User: The target is the Appr-1-p processing protein from Spirochaetales.

Target sequence: MQNPIQINFEEIDSYIKLEFCYEALKTEFDIKEPTPNYASINDYLKQSDEILQDNIRNLILSKQLDEVEVYKKADVDRKLFSKIRTQPDYHPNKNTLLKLCLAMNLNTDETENLLKSAGYSLSKSLRSDLILRYCIGHKIFDVITVNQILDHYREKVI

Starting minibinder: MQYVAQFIRQLNNMIKDGKSKSQIKAVYDKESKKVLKYYKDKGTKEEAEKAASVVQQVYDIIFN

Predicted structure:
């Protein structure tokens, strides 16, 4: 580890402030977001059909991930990870899923899709979720580093 | 104020994607002029004033 990740808090501040500026403008003037072209690419009309267990399995297979490395990197107990992967009736909390997303190096779209399959989202109006979006966009996947950033903003760690 | 909103999102996506401050500045300089001209030419007086205010606010957020 010759050069640890440098956390650019001024840039994170700017990112958060601009997102709130955008949301304030959108609300004040009733601005409608244009429908992104990815609707024809993402097929999100059918996203609600994919269950969490299938999504995780597909990600592990498609990314050729080592399951042991995933749960260790996520700091998720082996038995809990097995339960999440195999028991459709078990509903993990959002923070557990976020740690798994980081451990699997998921991009923003993959993260939002996995969270959606469990009924969660990354809100653009919550500072904690904006921080996660920033981290994922900058490929900051180390949970300890993400938690240092969250703690700096006095947000609850994951 | 749709083009002001698009202007903000474009710049904030660049920040999220790790673009350099220099790259963001170049886009800010180019796109801010287009947004301000549009509302000066096609917007109401209130829209032009709001656009100018927000464009300056965006500058202060990113570069100050």
């Amino acid at each position: 580890m010759q050069n640890p990740i440098q956390i650019n808090f001024e840039e994170i501040d700017s990112y958060i402030k601009l997102e709130f500026c955008y949301e304030a403008l959108k609300t004040e003037f009733d601005i409608k977001e244009p429908t992104p072209n990815y609707a024809s690419i993402n097929d999100y009309l059918k996203q609600s059909d994919e269950i969490l267990q299938d999504n995780i399995r597909n990600l592990i297979l498609s990314k050729q991930l080592d399951e042991v490395e995933v749960y260790k990197k996520a700091d998720v107990d082996r038995k809990l990870f097995s339960k999440i992967r195999t028991q459709p009736d078990y509903h993990p909390n959002k923070n557990t899923l976020l740690k798994l997303c980081l451990a699997m190096n998921l991009n923003t779209d993959e993260t939002e899709n996995l969270l959606k399959s469990a009924g969660y989202s990354l809100s653009k109006s919550l500072r904690s979720d904006l921080i996660l979006r920033y981290c994922i966009g900058h490929k900051i996947f180390d949970v300890i580093t993400v938690n240092q950033i969250l703690d700096h903003y006095r947000e609850k760690v994951i | 104020m749709q083009y002001v909103a698009q202007f903000i999102r474009q710049l904030n996506n660049m920040i999220k994607d790790g673009k350099s401050k220099s790259q963001i500045k170049a886009v800010y300089d180019k796109e801010s002029k287009k947004v301000l001209k549009y509302y000066k030419d096609k917007g109401t007086k209130e829209e032009a004033e709001k656009a100018a205010s927000v464009v300056q606010q965006v500058y202060d957020i990113i570069f100050n």

The structures and binding outcomes here are all predictions, with no measured affinities behind them.

What does K16H do in the binder's first helix?

Advisor: It is predicted to boost binding. The binder's Lys16 rests only against the target's Tyr15. Histidine keeps that contact, adds packing with the target's Arg133 and Gly137, and hydrogen bonds to Thr108 and the backbone of Arg133. A compact ring that can both pack and hydrogen bond seems well suited to this partly polar patch. This variant becomes the current lead.

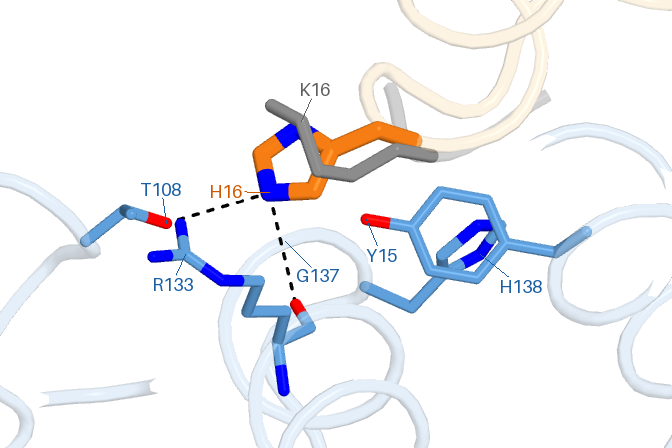
K16H, with the old side chain gray, the new one orange, and the target's Tyr15, Thr108, Arg133, Gly137 and His138 blue. In every panel, a dashed line is a polar contact in that particular model; a bond that most other predictions lack is treated as absent in the text.

User: What about M1E+V54E+I62P?

Advisor: Predicted binding diminishes sharply, and the variant is dropped. In the lead, the binder's Met1 lies against the target's Leu25 and Phe29, while its Val54 grazes Cys21 and its Ile62 meets Leu18. The variant has no reliable placement on the target. Charges near nonpolar surface and a proline in the third helix could each do harm, but their effects cannot be separated.

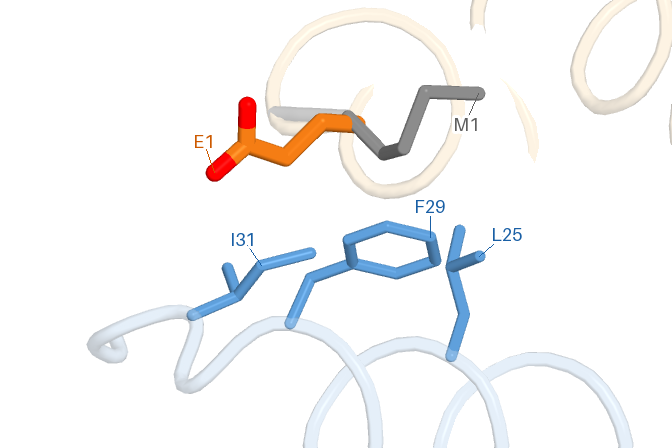
M1E, laid onto the earlier design's pose, near the target's Leu25, Phe29 and Ile31.

User: How does Q2Y compare with the current lead?

Advisor: It leaves predicted binding about the same, so the lead stays. The binder's Gln2 only brushes the target's Ile31. Tyrosine also reaches Lys32 and Pro34 on the target, but just as lightly, which suggests its ring finds little to settle against.

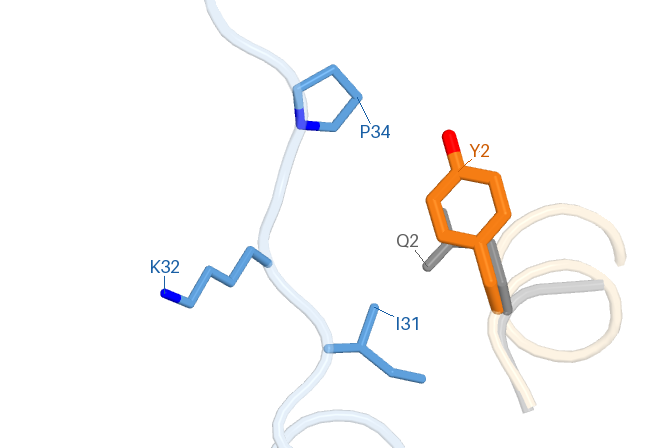
Q2Y beside the target's Ile31, Lys32 and Pro34.

User: And A5Y, about a turn along that helix?

Advisor: This substitution is predicted to diminish binding greatly and is not kept. The binder's Ala5 sits against the target's Tyr22 and Ile31. Tyrosine retains both and adds Lys26, but the binder's Met1 loses the target's Leu25. The large ring probably disturbs how this end of the helix seats.

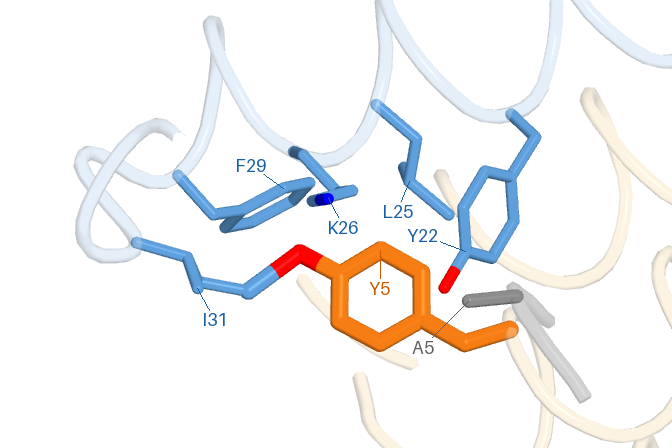
A5Y with the target's Tyr22, Leu25, Lys26, Phe29 and Ile31.

User: What happens with H16N?

Advisor: The prediction is diminished binding, so the binder keeps His16. Asparagine packs only against the target's Tyr15, giving up the packing with Arg133 and Gly137 and the hydrogen bonds to Thr108 and Arg133. Since lysine also misses these partners, the site appears to need histidine's shape as well as polarity.

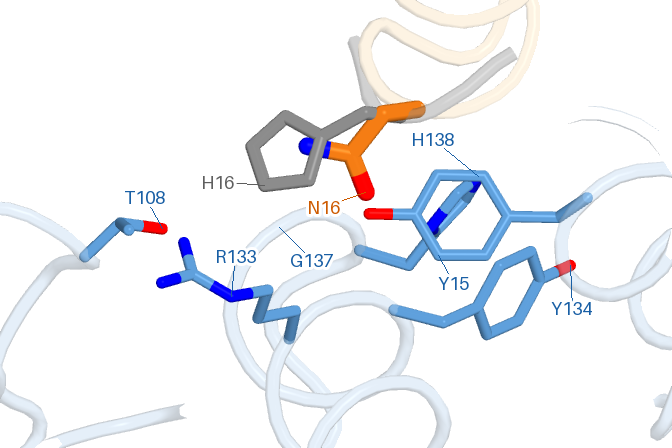
H16N amid the target's Tyr15, Thr108, Arg133, Tyr134, Gly137 and His138.

User: What does the neighboring substitution I15L do?

Advisor: It is predicted to diminish binding, and the lead is unchanged. The binder's Ile15 packs against the target's Glu11 and Tyr15, and its backbone hydrogen bonds to His138. Leucine preserves all of this and adds the target's Ser14, so the contacts do not explain the loss. Isoleucine's shape may simply fit better.

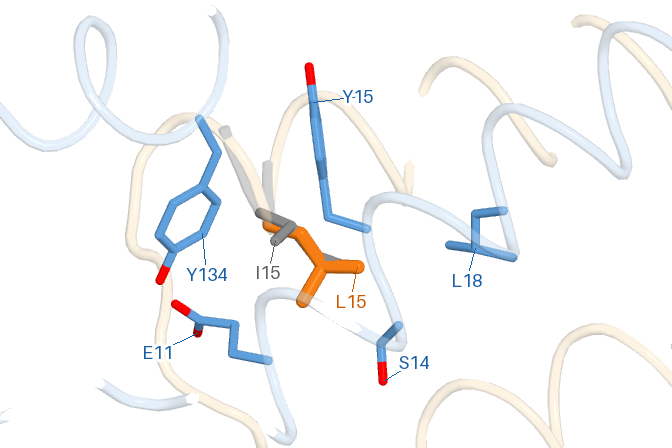
I15L with the target's Glu11, Ser14, Tyr15, Leu18 and Tyr134.

User: How does A5P+I8M+H16N fare?

Advisor: Binding is predicted to diminish steeply, so none of these is retained. The binder's Pro5 adds the target's Phe29 to alanine's contacts, Met8 trades the target's Leu18 for Leu25, and Met1 loses Leu25. Asn16 again lacks histidine's links to the target's Thr108, Arg133 and Gly137, though its backbone bonds to His138. A salt bridge also appears between binder Lys21 and target Glu10. H16N is unfavorable alone, and the further loss could come from proline straining the helix, from methionine, or from both.

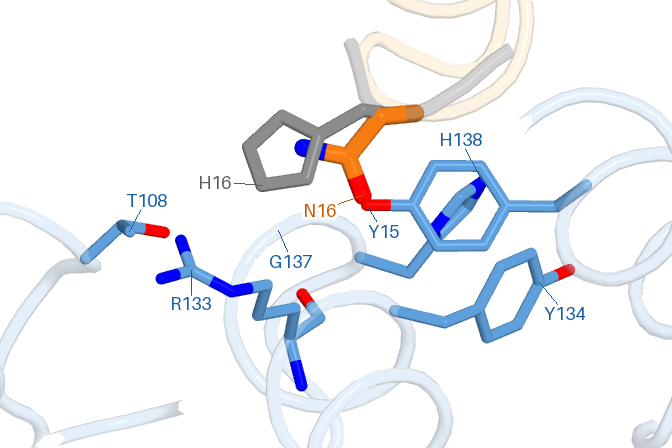
H16N in this variant, with the target's Tyr15, Thr108, Arg133, Tyr134, Gly137 and His138.

User: What is the effect of N12A, also in the first helix?

Advisor: A boost in binding is predicted, making this variant the current lead. The binder's Asn12 packs on the target's Tyr15 and Leu18 and hydrogen bonds to Glu19 and the Tyr15 backbone. Alanine gives up those bonds and rests against Leu18 and Glu19. Meanwhile, binder Ile15 gains target Tyr134, and binder Gln2 bonds to the backbone of target Lys32. A small, helix-favoring residue may let the helix seat better, outweighing the lost bonds.

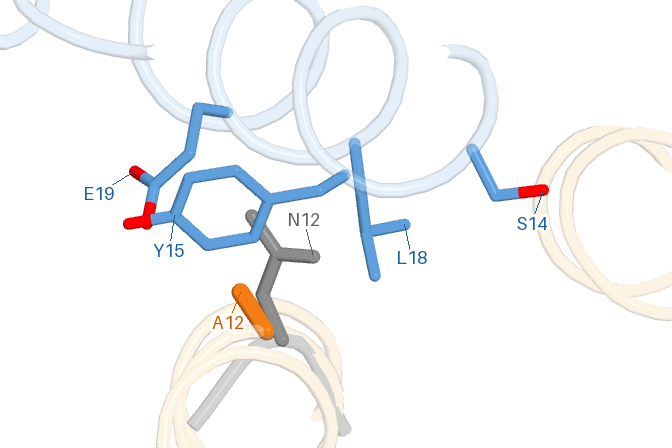
N12A facing the target's Ser14, Tyr15, Leu18 and Glu19.

User: And I8K?

Advisor: It is predicted to diminish binding severely, and the lead stands. The binder's Ile8 nestles against the target's Leu18 and Tyr22, whereas the lysine variant has no dependable bound arrangement. The likely cause is the cost of burying a charge in this hydrophobic patch.

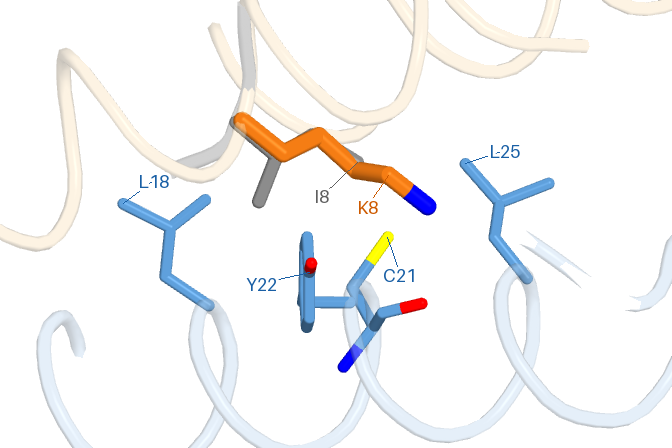
I8K, laid onto the earlier design's pose, by the target's Leu18, Cys21, Tyr22 and Leu25.

User: What does A12R give?

Advisor: Predicted binding is much diminished, so Ala12 stays in the binder. Arginine packs against the target's Tyr15 and Leu18 and forms a salt bridge with Glu19, but it also approaches the target's positively charged Lys124. The binder's Arg9 loses its own bridge to Glu19, and Gln2 loses its bond to the target's Lys32. Crowding and competition for the glutamate plausibly outweigh the new ion pair.

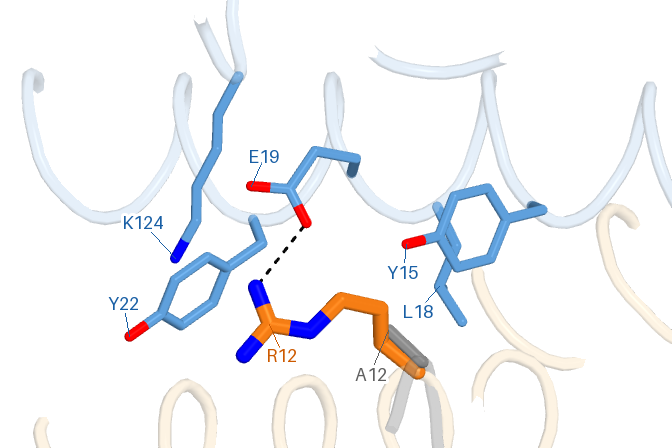
A12R among the target's Tyr15, Leu18, Glu19, Tyr22 and Lys124.

User: How does I8W turn out?

Advisor: Predicted binding is essentially unchanged, and the lead keeps Ile8. Tryptophan maintains contact with the target's Leu18 and Tyr22, adds Cys21 and Leu25, and hydrogen bonds to the Leu18 backbone. The binder's Gln2, Val54 and Ile61 gain packing, while its Val4, Ala5 and Ala12 lose some. The patch seems to accept a larger hydrophobic group, with gains and losses roughly canceling.

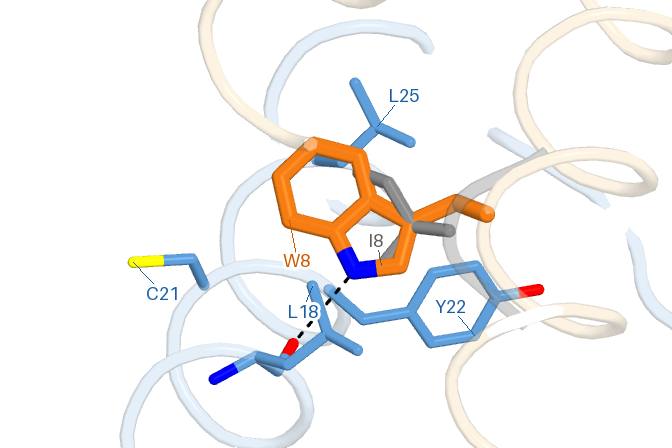
I8W against the target's Leu18, Cys21, Tyr22 and Leu25.

User: What about I8R+R9E+I62V?

Advisor: This combination is predicted to diminish binding drastically and is set aside. In the lead, the binder's Ile8 and Ile62 both touch the target's Leu18, and its Arg9 pairs with Glu19 and packs on Tyr22. No convincing complex emerges for the variant. Arginine at position 8 may share lysine's problem, and Glu9 could repel the target's Glu19, but no substitution is isolated here.

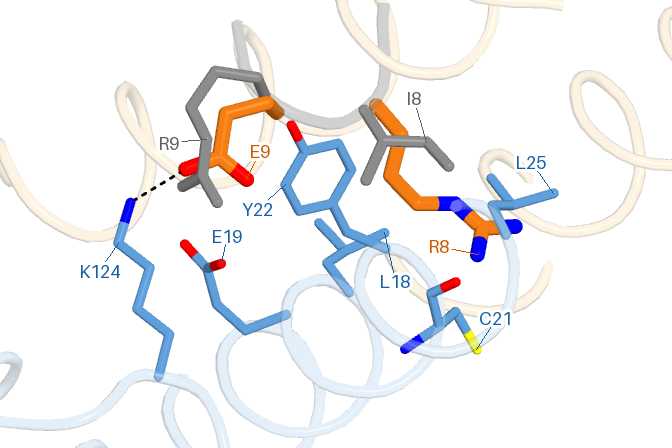
I8R+R9E with the target's Leu18, Glu19, Cys21, Tyr22, Leu25 and Lys124.

User: And M1D+A5W+K50G?

Advisor: The predicted result is greatly diminished binding, so the lead holds. The binder's Met1 and Lys50 both pack on the target's Phe29, and Lys50 forms a salt bridge with Glu28. Neither aspartate nor glycine makes a lasting contact. Trp5 touches the target's Tyr22 and Ile31 as alanine does, but binder Val4 loses target Leu25, and Gln2 loses its hydrogen bond. The bulk at position 5 recalls A5Y, although all three substitutions may contribute.

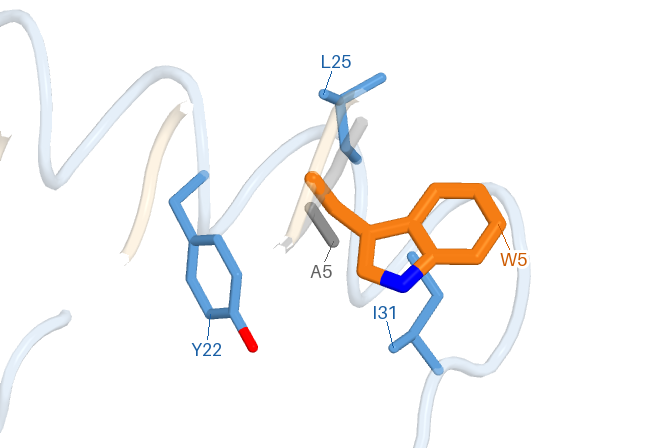
A5W next to the target's Tyr22, Leu25 and Ile31.

User: What comes of Q2K+A26K+Q57K?

Advisor: Binding is predicted to stay about level, and the variant is not adopted. The binder's Lys2 loses glutamine's bond to the target's Lys32 backbone and only skims Ile31. Binder position 26, in the second helix, has no steady contact either way. Binder Lys57 meets target Cys21 more fully than glutamine does, and binder Arg9 gains packing with target Lys124. None of the added lysines forms a salt bridge with the target, which may be why little changes.

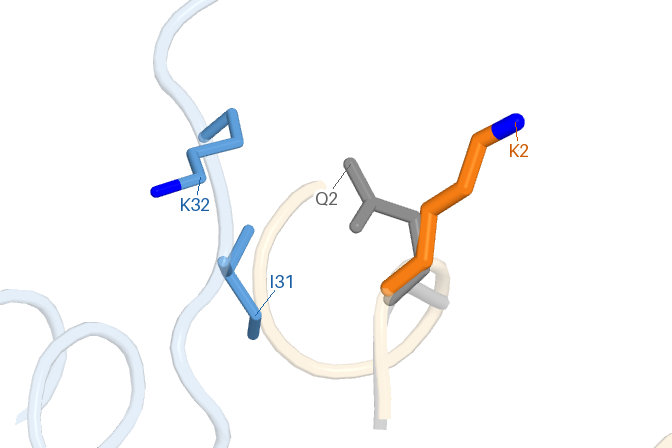
Q2K near the target's Ile31 and Lys32.

User: What does I15T do?

Advisor: It is predicted to diminish binding substantially, so the binder retains Ile15. Threonine touches the target's Ser14 and Tyr15 but loses the packing with Glu11 and Tyr134 and the backbone bond to His138. Binder Ile8 also loses target Leu18, and binder Ala12 loses Glu19, despite a new salt bridge from binder Lys21 to target Glu10. Threonine branches like isoleucine but is smaller and polar. Taken with I15L, this suggests that both hydrophobic bulk and shape matter.

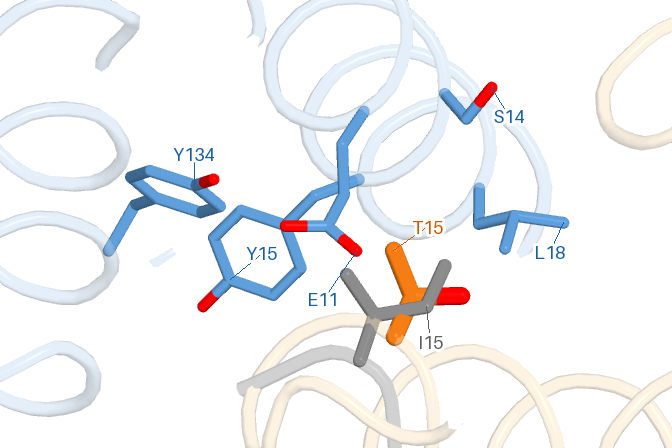
I15T with the target's Glu11, Ser14, Tyr15, Leu18 and Tyr134.

User: How does Q2S+V54S+I61M compare?

Advisor: Together they are predicted to boost binding, and the variant becomes the current lead. The binder's Ser2 gives up the bond to the target's Lys32 and only brushes Ile31, while Ser54 loses valine's faint contact with Cys21 and Leu25. In the third helix, Met61 keeps the backbone bond to the target's Ser14 and the packing on Lys17 and Leu18, but trades Ser14 packing for Cys21. Flexible methionine may fit this surface better, though the gain belongs to the trio as a whole.

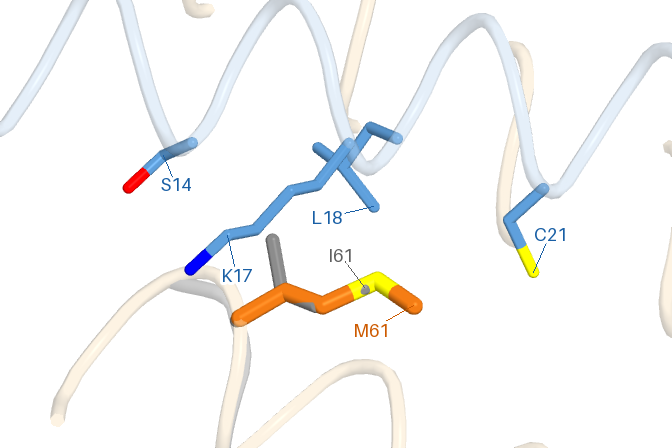
I61M alongside the target's Ser14, Lys17, Leu18 and Cys21.

User: Which design is best overall?

Advisor: The current lead, carrying Q2S+N12A+K16H+V54S+I61M, has far stronger predicted binding than the starting design, and its modeled interface is confident.

Its sequence is: MSYVAQFIRQLANMIHDGKSKSQIKAVYDKESKKVLKYYKDKGTKEEAEKAASSVQQVYDMIFN

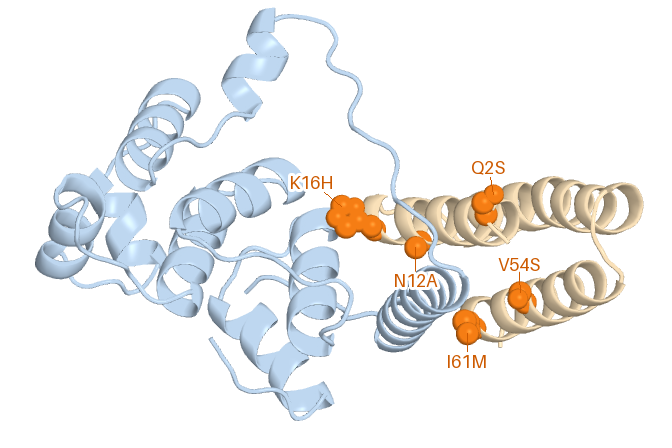
The whole final complex, with the target pale blue, the binder pale orange and side chains that differ from the start as orange spheres.

User: What does this target want from a binder?

Advisor: The predictions favor hydrophobic cover for the target's Leu18, Tyr22, Leu25 and Phe29, supplied largely by the binder's Met1, Val4, Ala5 and Ile8, with Val58, Met61 and Ile62 joining from the third helix. Binder position 8 accepts isoleucine or tryptophan, while positions 5 and 12 do best with alanine among the residues tried.

At the other end, they favor binder Ile15 against the target's Tyr15 and Tyr134, and binder His16 hydrogen bonding to the target's Thr108 and Arg133. The binder's Arg9 pairs with the target's Glu19, though its value is not tested alone. Binder position 2 appears tolerant.

The predictions argue against charge at binder position 8, bulk at 5 or 12, leucine or threonine at 15, and lysine or asparagine at 16. They favor a well-seated first helix over extra contacts that unsettle its neighbors.